# Designing a minibinder against the repressor Rex

The target was the redox-sensing transcriptional repressor Rex from Phycisphaerae, possibly a single domain of it.

Target sequence: MTPRVKIPKPTVKRLSLYLRELELLAERDQQTISSKQLGQTLGLTDAQVRKDLAYFGQFGYPGIGYRIPELVGQLKRILGTDRNWNAAVVGAGNIGRAVMPYGRFARKGFDIVAIFDAEPSVVGTEVANHKVRPMKDLPKLVKEREIKIGIVAVPAPGAQEVADKLIEAGVLGILNFAPVRLDVHDAVSVVSVDFSLSLEQLAFQISLGMTGSLDEEVER

Starting binder, 87 residues: GMTFDEFEVRLLRFLERIEESDDEDVGELTLPFPAPSREEFESFLRDLLLTVLILAAFFAPSWTFVGGRTEQDGNVYTVTLRFRRKR

The two are predicted to dock like this:
């Protein structure tokens, strides 16, 4: 395996687009694609696609183009999505309980392996087949389970303290669902989820016009 | 009809497009979803909400998901997702 290569941000975005399109095509049993075809799908030139992919080695075959399963594997290695990233959720409230069973994380290489809460009455209860652990267990479990991602799902007042504890325990990235900006040092990546309404309110709003007659049925 | 994986790809393309745009302050994405029943669509909707919120955070951090609506025609649920650029 060659050493990891620095990837410029614009190139990372394009490689991510390539990977996602190729994964969809692989699900449809397409075996090959030309750089021209891939570029056309993504609004990129044939030359740009070839340049991007050639940066990381010889992936194409003359007269064939790229073999999609092979290219998918190589792009996953380059982007770091070929490995599991163990994650822990802090906060067993509405957000944490929604995140724990969310199966799309596994498809992205995230395994949620623990959930924590500071509230004694919540500790020991079960969420999505995980027992809620007390915060005091966090440093030990982060080490034992090689947890690299912290998911902050507590209300705003506790979010910074939770983030601090996750970072002290050794996580490398934070996915923040709390409605506050976290103050963290540059070595830790933070992605903040922003939403204007609660999860329940958003779900209700999206379902409002579902039948077109739901409100009519309720109004008797 | 559209699978969740196909939805995810089209959502990602949309999010990356609006994030790179300088001219737009409002964006909408409308996609059809076949589902055999309302119960199955409602179960799908819960995963859809988390997917939209998480992917927007990664790929369109300049934007906020502000809501949506669904219209049903037979076994097809047409979902409209609305986004607004942050100040």
């Amino acid at each position: 395996m060659t050493p990891r290569v620095k990837i410029p941000k614009p190139t990372v975005k394009r490689l991510s687009l390539y990977l996602r399109e190729l994964e969809l095509l692989a699900e449809r049993d397409q075996q090959t694609i030309s750089s021209k075809q891939l570029g056309q799908t993504l609004g990129l030139t044939d030359a740009q696609v070839r340049k991007d992919l050639a940066y990381f080695g010889q992936f194409g075959y003359p007269g064939i183009g790229y073999r999609i399963p092979e290219l998918v594997g190589q792009l996953k290695r380059i982007l770091g999505t070929d490995r599991n990233w163990n994650a822990a959720v802090v906060g067993a409230g509405n957000i944490g309980r929604a995140v724990m069973p969310y199966g799309r994380f596994a498809r992205k290489g995230f395994d949620i392996v623990a959930i924590f809460d500071a509230e004694p009455s919540v500790v020991g209860t079960e969420v999505a087949n995980h027992k809620v652990r007390p915060m005091k267990d966090l440093p030990k479990l982060v080490k034992e389970r090689e947890i690299k991602i912290g998911i902050v799902a507590v209300p705003a007042p506790g979010a910074q303290e939770v983030a601090d504890k996750l970072i002290e325990a050794g996580v490398l990235g934070i996915l923040n669902f709390a409605p506050v900006r976290l103050d963290v040092h540059d070595a830790v990546s933070v992605v903040s989820v922003d939403f204007s309404l609660s999860l329940e309110q958003l779900a209700f709003q999206i379902s409002l016009g579902m039948t077109g007659s739901l409100d009519e049925e309720v109004e008797r | 009809g559209m699978t969740f994986d196909e939805f995810e790809v089209r959502l990602l393309r949309f999010l990356e497009r609006i994030e790179e745009s300088d001219d737009e302050d409002v964006g909408e994405l409308t996609l059809p979803f076949p589902a055999p029943s309302r119960e199955e669509f409602e179960s799908f909707l819960r995963d859809l909400l988390l997917t939209v919120l998480i992917l927007a955070a990664f790929f369109a951090p300049s934007w906020t998901f502000v809501g949506g609506r669904t219209e049903q025609d037979g076994n097809v649920y047409t979902v409209t997702l609305r986004f607004r650029r942050k100040r």

Every structure and binding outcome here was predicted by computation, and none was measured.

## The binder's strands and helix contacts

The first mutant combined T64->K and R69->I, and was predicted to bind worse than the parent sequence, the best design so far. On the binder's second strand, T64 had hydrogen-bonded to the target's D194; lysine merely rested against it. R69 had grazed the target's I206, whereas isoleucine found no lasting partner, and the binder's F65 lost contact with the target's L202. The missing hydrogen bond was a plausible cause, though not an isolated one.

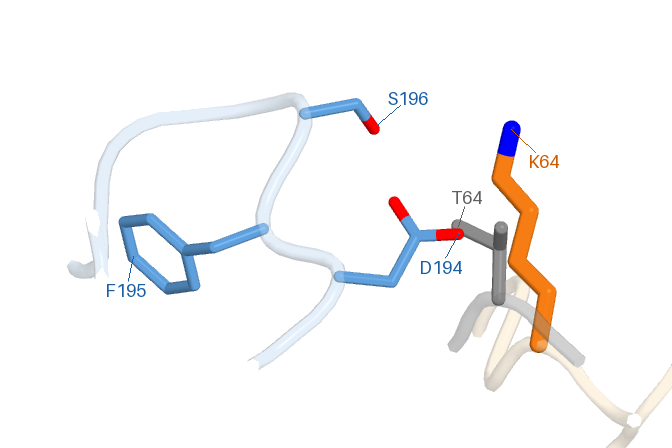
T64->K beside target D194, F195 and S196, with the old side chain gray, the new one orange and target residues blue. Throughout, dashed lines are the polar contacts of just the one model drawn; only those that persist from model to model count as bonds in the text.

R13->K with D47->E was expected to leave binding about unchanged. In the binder's first helix, R13 had formed a salt bridge with target E21 and touched T41, and lysine kept neither contact. Glutamate at 47 lay against target Y102, as aspartate had. Several second-helix contacts with target M210 also vanished, so the contacts did not explain the tie. The parent sequence stayed.

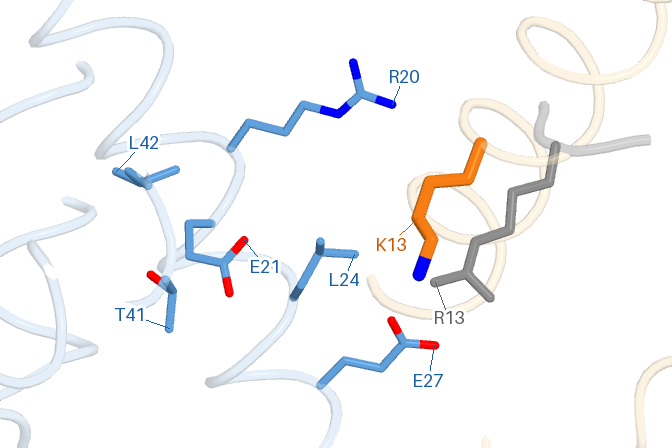
R13->K near target R20, E21, T41 and L42.

Set against the parent sequence, L55->N with F65->L had the predicted advantage. L55, in the second helix, had no regular partner, but asparagine hydrogen-bonded to target K108. Leucine at 65 kept the contact with target L202 and added a backbone hydrogen bond to S196, perhaps because a smaller side chain let the strand settle closer. Either change could have helped, and both were carried forward.

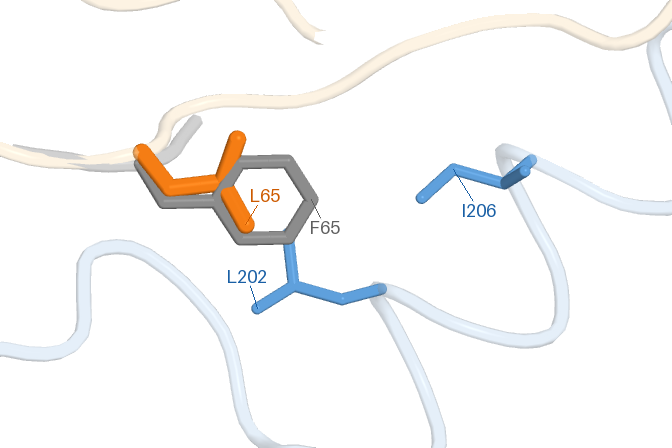
F65->L with target L202 and I206.

## The hydrophobic patch around target F195 and L199

Predicted binding rose with E16->I, L53->F and T64->S. In the first helix, isoleucine traded a salt bridge to target R14 for packing against K13, R14 and L17; the long stems of lysine and arginine offer useful nonpolar surface. The binder's E20 now paired with R14 instead. In the second helix, phenylalanine kept leucine's contacts with target F195 and L202 and also reached D194 and L199. Serine still hydrogen-bonded to D194, though no longer to its backbone. Broader packing probably helped, and this mutant became the parent sequence.

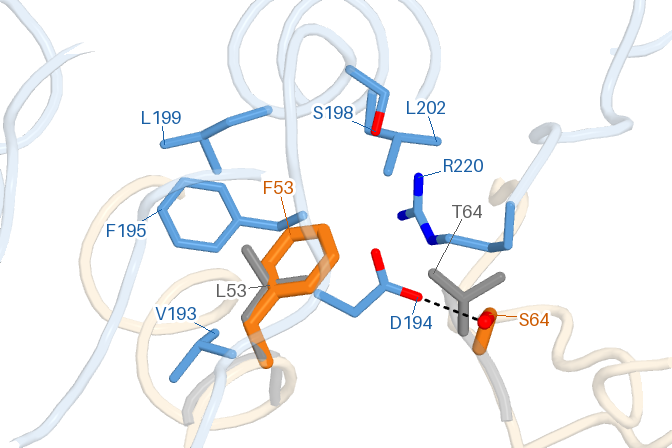
L53->F and T64->S among target D194, F195, L199 and L202.

After L12->Q, F53->Q and T70->V, the modelled binder held on more loosely. L12 had sat against target L17 and R20, which glutamine only brushed. At 53, glutamine kept just F195 of the ring's target partners. Valine at 70 made firmer contact with target I206, but that apparently could not offset placing polar amides at two packing positions. The mutant was dropped.

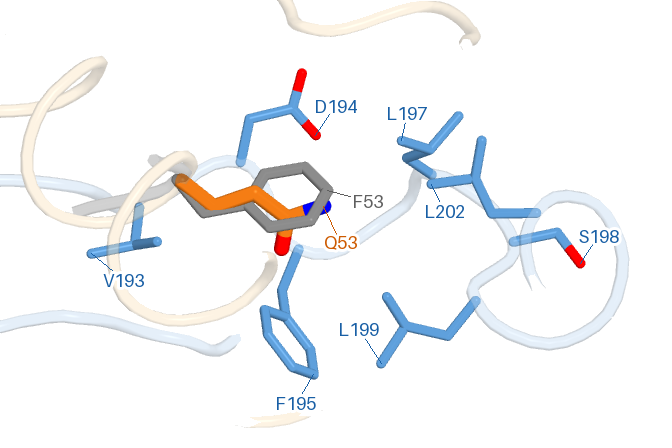
F53->Q facing target D194, F195, L199 and L202.

With L50->Y and R69->K present, the predicted hold loosened. L50 had nestled against target V99, Y102 and F177, while tyrosine lay against A98, F195 and L199 instead, suggesting that the ring did not fit leucine's space. Lysine at 69 remained at the fringe near target I206, as arginine had been. Neither change was kept.

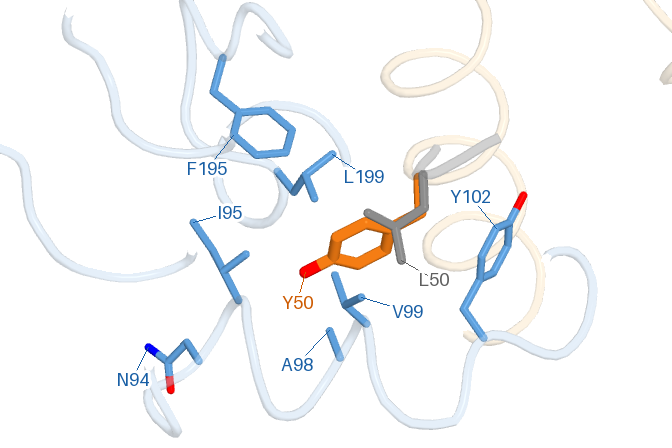
L50->Y near target A98, V99, Y102, F195 and L199.

## The first helix and the loop beside target D194

The mutant carrying E6->A, L12->G and R38->M came out far worse in the prediction. In the parent sequence, E6 had touched target L24 and paired with R28, L12 had covered L17 and R20, and R38 had hydrogen-bonded to the backbone of S207. The mutant could not be placed reliably on the target, so its contacts were unknown. Glycine was a reasonable suspect, since it removes a packing side chain and tends to destabilize helices.

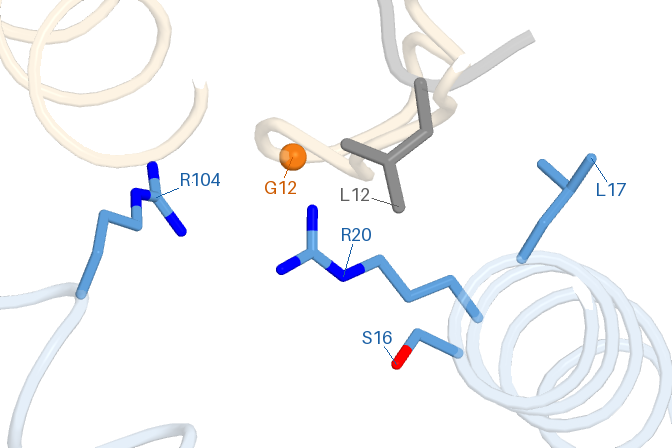
L12->G, with the mutant laid onto the earlier design's pose, beside target S16, L17 and R20.

E8->A with K86->I was expected to weaken binding. E8 had only skimmed target R20 and R104, and alanine settled against R20. In a binder loop, K86 had both leaned on target D194 and formed a salt bridge with it; isoleucine hardly reached it. The binder's D5 also lost its bridge to target R107. Lost charge pairing offered a likely explanation, and the parent sequence stood.

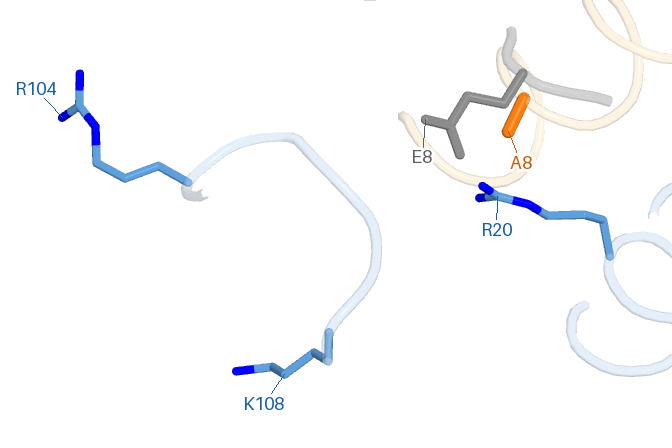
E8->A with target R20, R104 and K108.

Against E19->R with K86->E, the parent sequence had a large predicted advantage. The binder's E19 had lightly touched target K13, and arginine put a positive charge beside that lysine. Glutamate at 86 replaced the salt bridge to target D194 with a pair of neighbouring negative charges. Both reversals probably introduced repulsion, although their shares could not be separated.

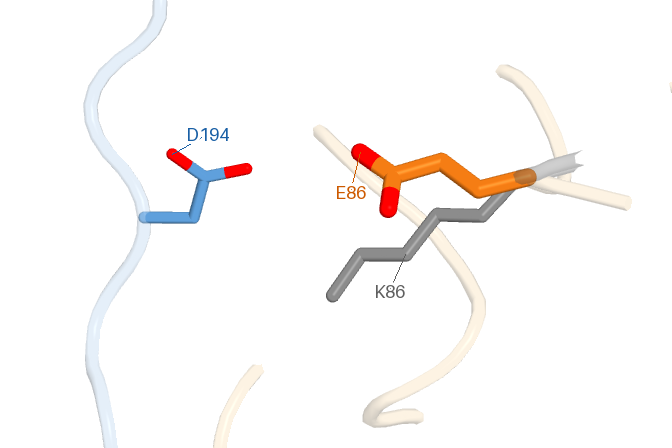
K86->E next to target D194.

## The second helix and its neighbours

Given D47->N and F58->Y, predicted binding went up. Asparagine at 47 touched target Y102 more lightly than aspartate had. Tyrosine at 58 kept the contact with target V191 and added packing and a backbone hydrogen bond with K13, while the binder's E8 gained a salt bridge to target R20. These gains seemed to outweigh the loss of hydrogen bonds to target S207. Both changes entered the parent sequence.

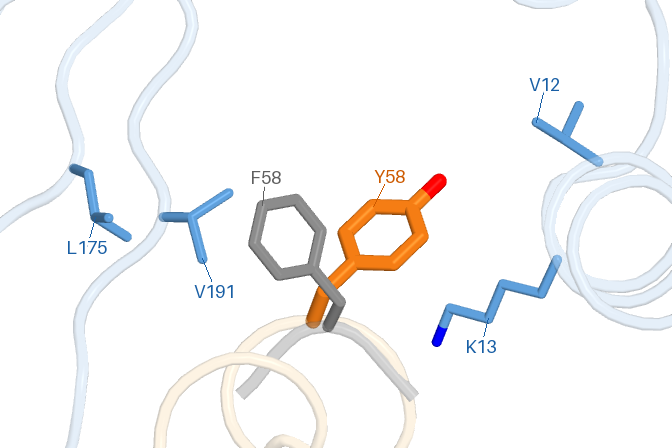
F58->Y with target K13 and V191.

After F4->Y, L12->Q and G74->N, the binder was predicted to bind far more loosely. Tyrosine at 4 lay against target R104 just as phenylalanine had, and loop position 74 had no stable contact either way. The clearest local difference was at 12, where leucine's packing against target S16 and L17 gave way to glancing contacts. Every mutant that replaced L12 had fared worse, which implicated it, although it was never changed alone.

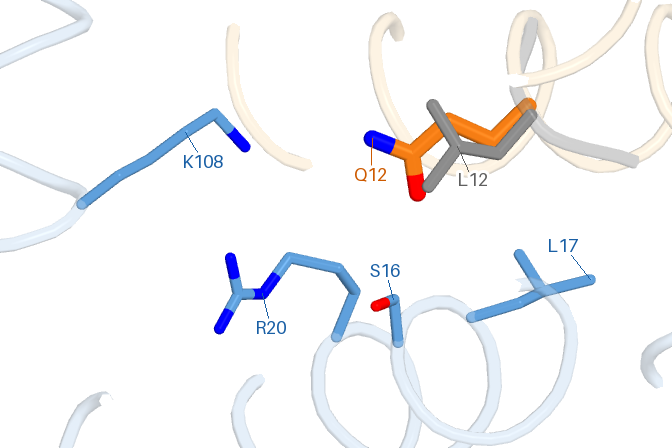
L12->Q near target S16, L17, R20 and K108.

With V9->Y and L45->M in place, the computed hold slackened. V9 had fitted against target R20 and L24. Tyrosine left L24, reached L17 and L42, and hydrogen-bonded to E21, but the binder's E6 lost both target L24 and its salt bridge to R28. Methionine at 45 kept target I206 and lost A203. The bulky ring may have gained its contacts at a neighbour's expense, and the mutant was set aside.

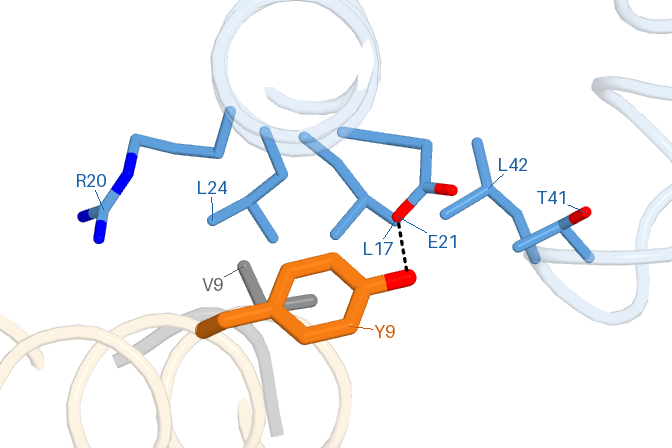
V9->Y among target L17, R20, E21, L24 and L42.

The mutant with F4->W, E6->A and L49->E was also predicted to be worse. Tryptophan largely withdrew from target R104, and alanine gave up the bridge to R28 and most contact with L24. L49 had sat among target L199, L202 and A203. Glutamate lost L199, and its hydrogen bond to the backbone of A203 was probably poor payment for bringing a charge into nonpolar surroundings.

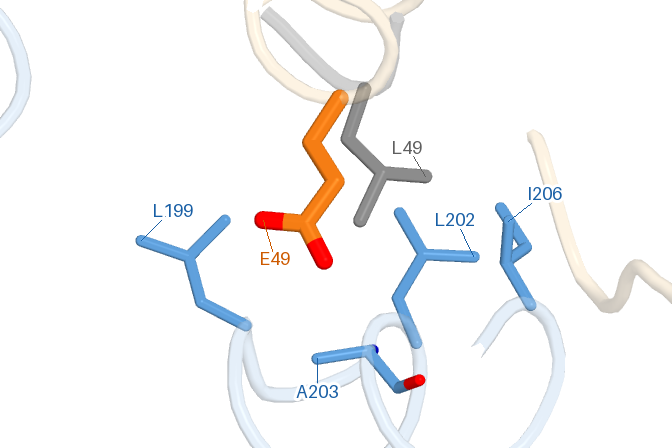
L49->E with target L199, L202, A203 and I206.

## The contacts near target L17 and L42

R13->W, N55->I and S64->R together were expected to weaken binding greatly. The binder's R13 by now lay against target L17 and L42 and hydrogen-bonded to the backbones of T41 and L42. Tryptophan kept all but the T41 bond. Isoleucine at 55 lost a faint contact with target K108, and arginine at 64 exchanged serine's hydrogen bond for a salt bridge to D194. These modest differences did not account for so large a drop, though lysine at 64 had also appeared in a weaker mutant.

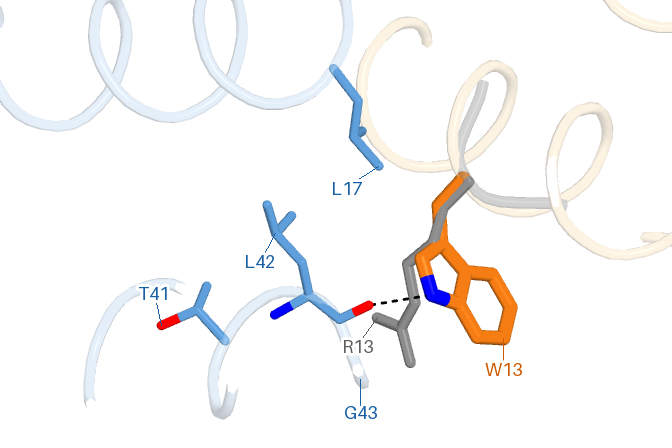
R13->W beside target L17, T41 and L42.

Compared with D5->Y, R13->I and I16->L, the parent sequence was far ahead in predicted binding. Tyrosine at 5 lay against target E23, L24 and E27, removing aspartate's like-charge encounter with E27 but also its salt bridges to R104 and R107. Isoleucine at 13 kept the packing without the hydrogen bonds, and leucine at 16 lost target R14. The binder shifted on the target, with its F4 and E8 leaving R104, suggesting that the lost polar contacts had helped position the first helix.

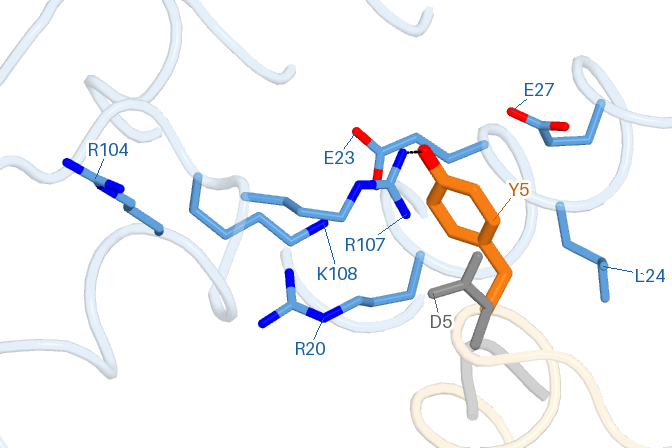
D5->Y near target E23, L24, E27, R104 and R107.

## What the predictions favored on Rex

The best design carried E16->I, D47->N, L53->F, L55->N, F58->Y, T64->S and F65->L. It had a confidently modelled interface and was predicted to bind far better than the starting binder.

Final sequence: GMTFDEFEVRLLRFLIRIEESDDEDVGELTLPFPAPSREEFESFLRNLLLTVFINAAYFAPSWSLVGGRTEQDGNVYTVTLRFRRKR

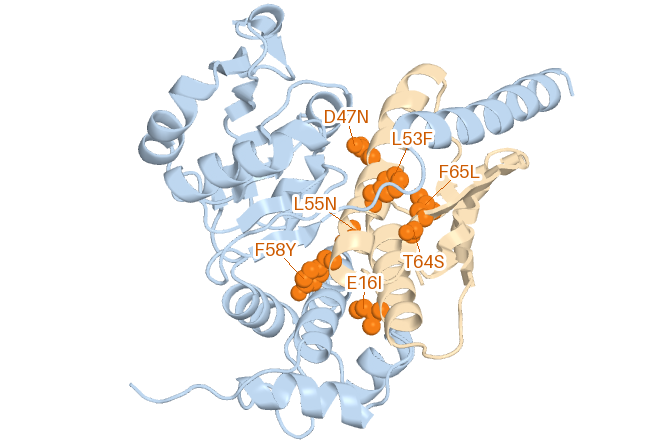
The final complex, with the target pale blue, the binder pale orange and side chains that differ from the start as orange spheres.

Because changes always came in groups, preferences at single positions remained inferences. The predictions favored a nonpolar face on the binder's second helix: leucines at 45 and 49 against the target helix spanning L199 to I206, an aromatic ring at 53 over F195 and L199, and aliphatic side chains at 50 and 54 against Y102. Tyrosine at 58 suited the space between target K13 and V191.

On the first helix, they favored aliphatic residues at 9, 12 and 16 along the target surface from K13 to L24. Around these sat acids at 5, 6, 8 and 20 facing target arginines, and arginine at 13 bonding to the backbone of target T41 and L42. Near target D194, they favored a small hydroxyl side chain at binder position 64 and lysine at 86, with leucine at 65 against target L202.

The predictions argued against glycine or glutamine at binder position 12, polar replacements at 49 and 53, tyrosine at 9 or 50, long basic side chains at 64, and charge reversals facing target K13 or D194.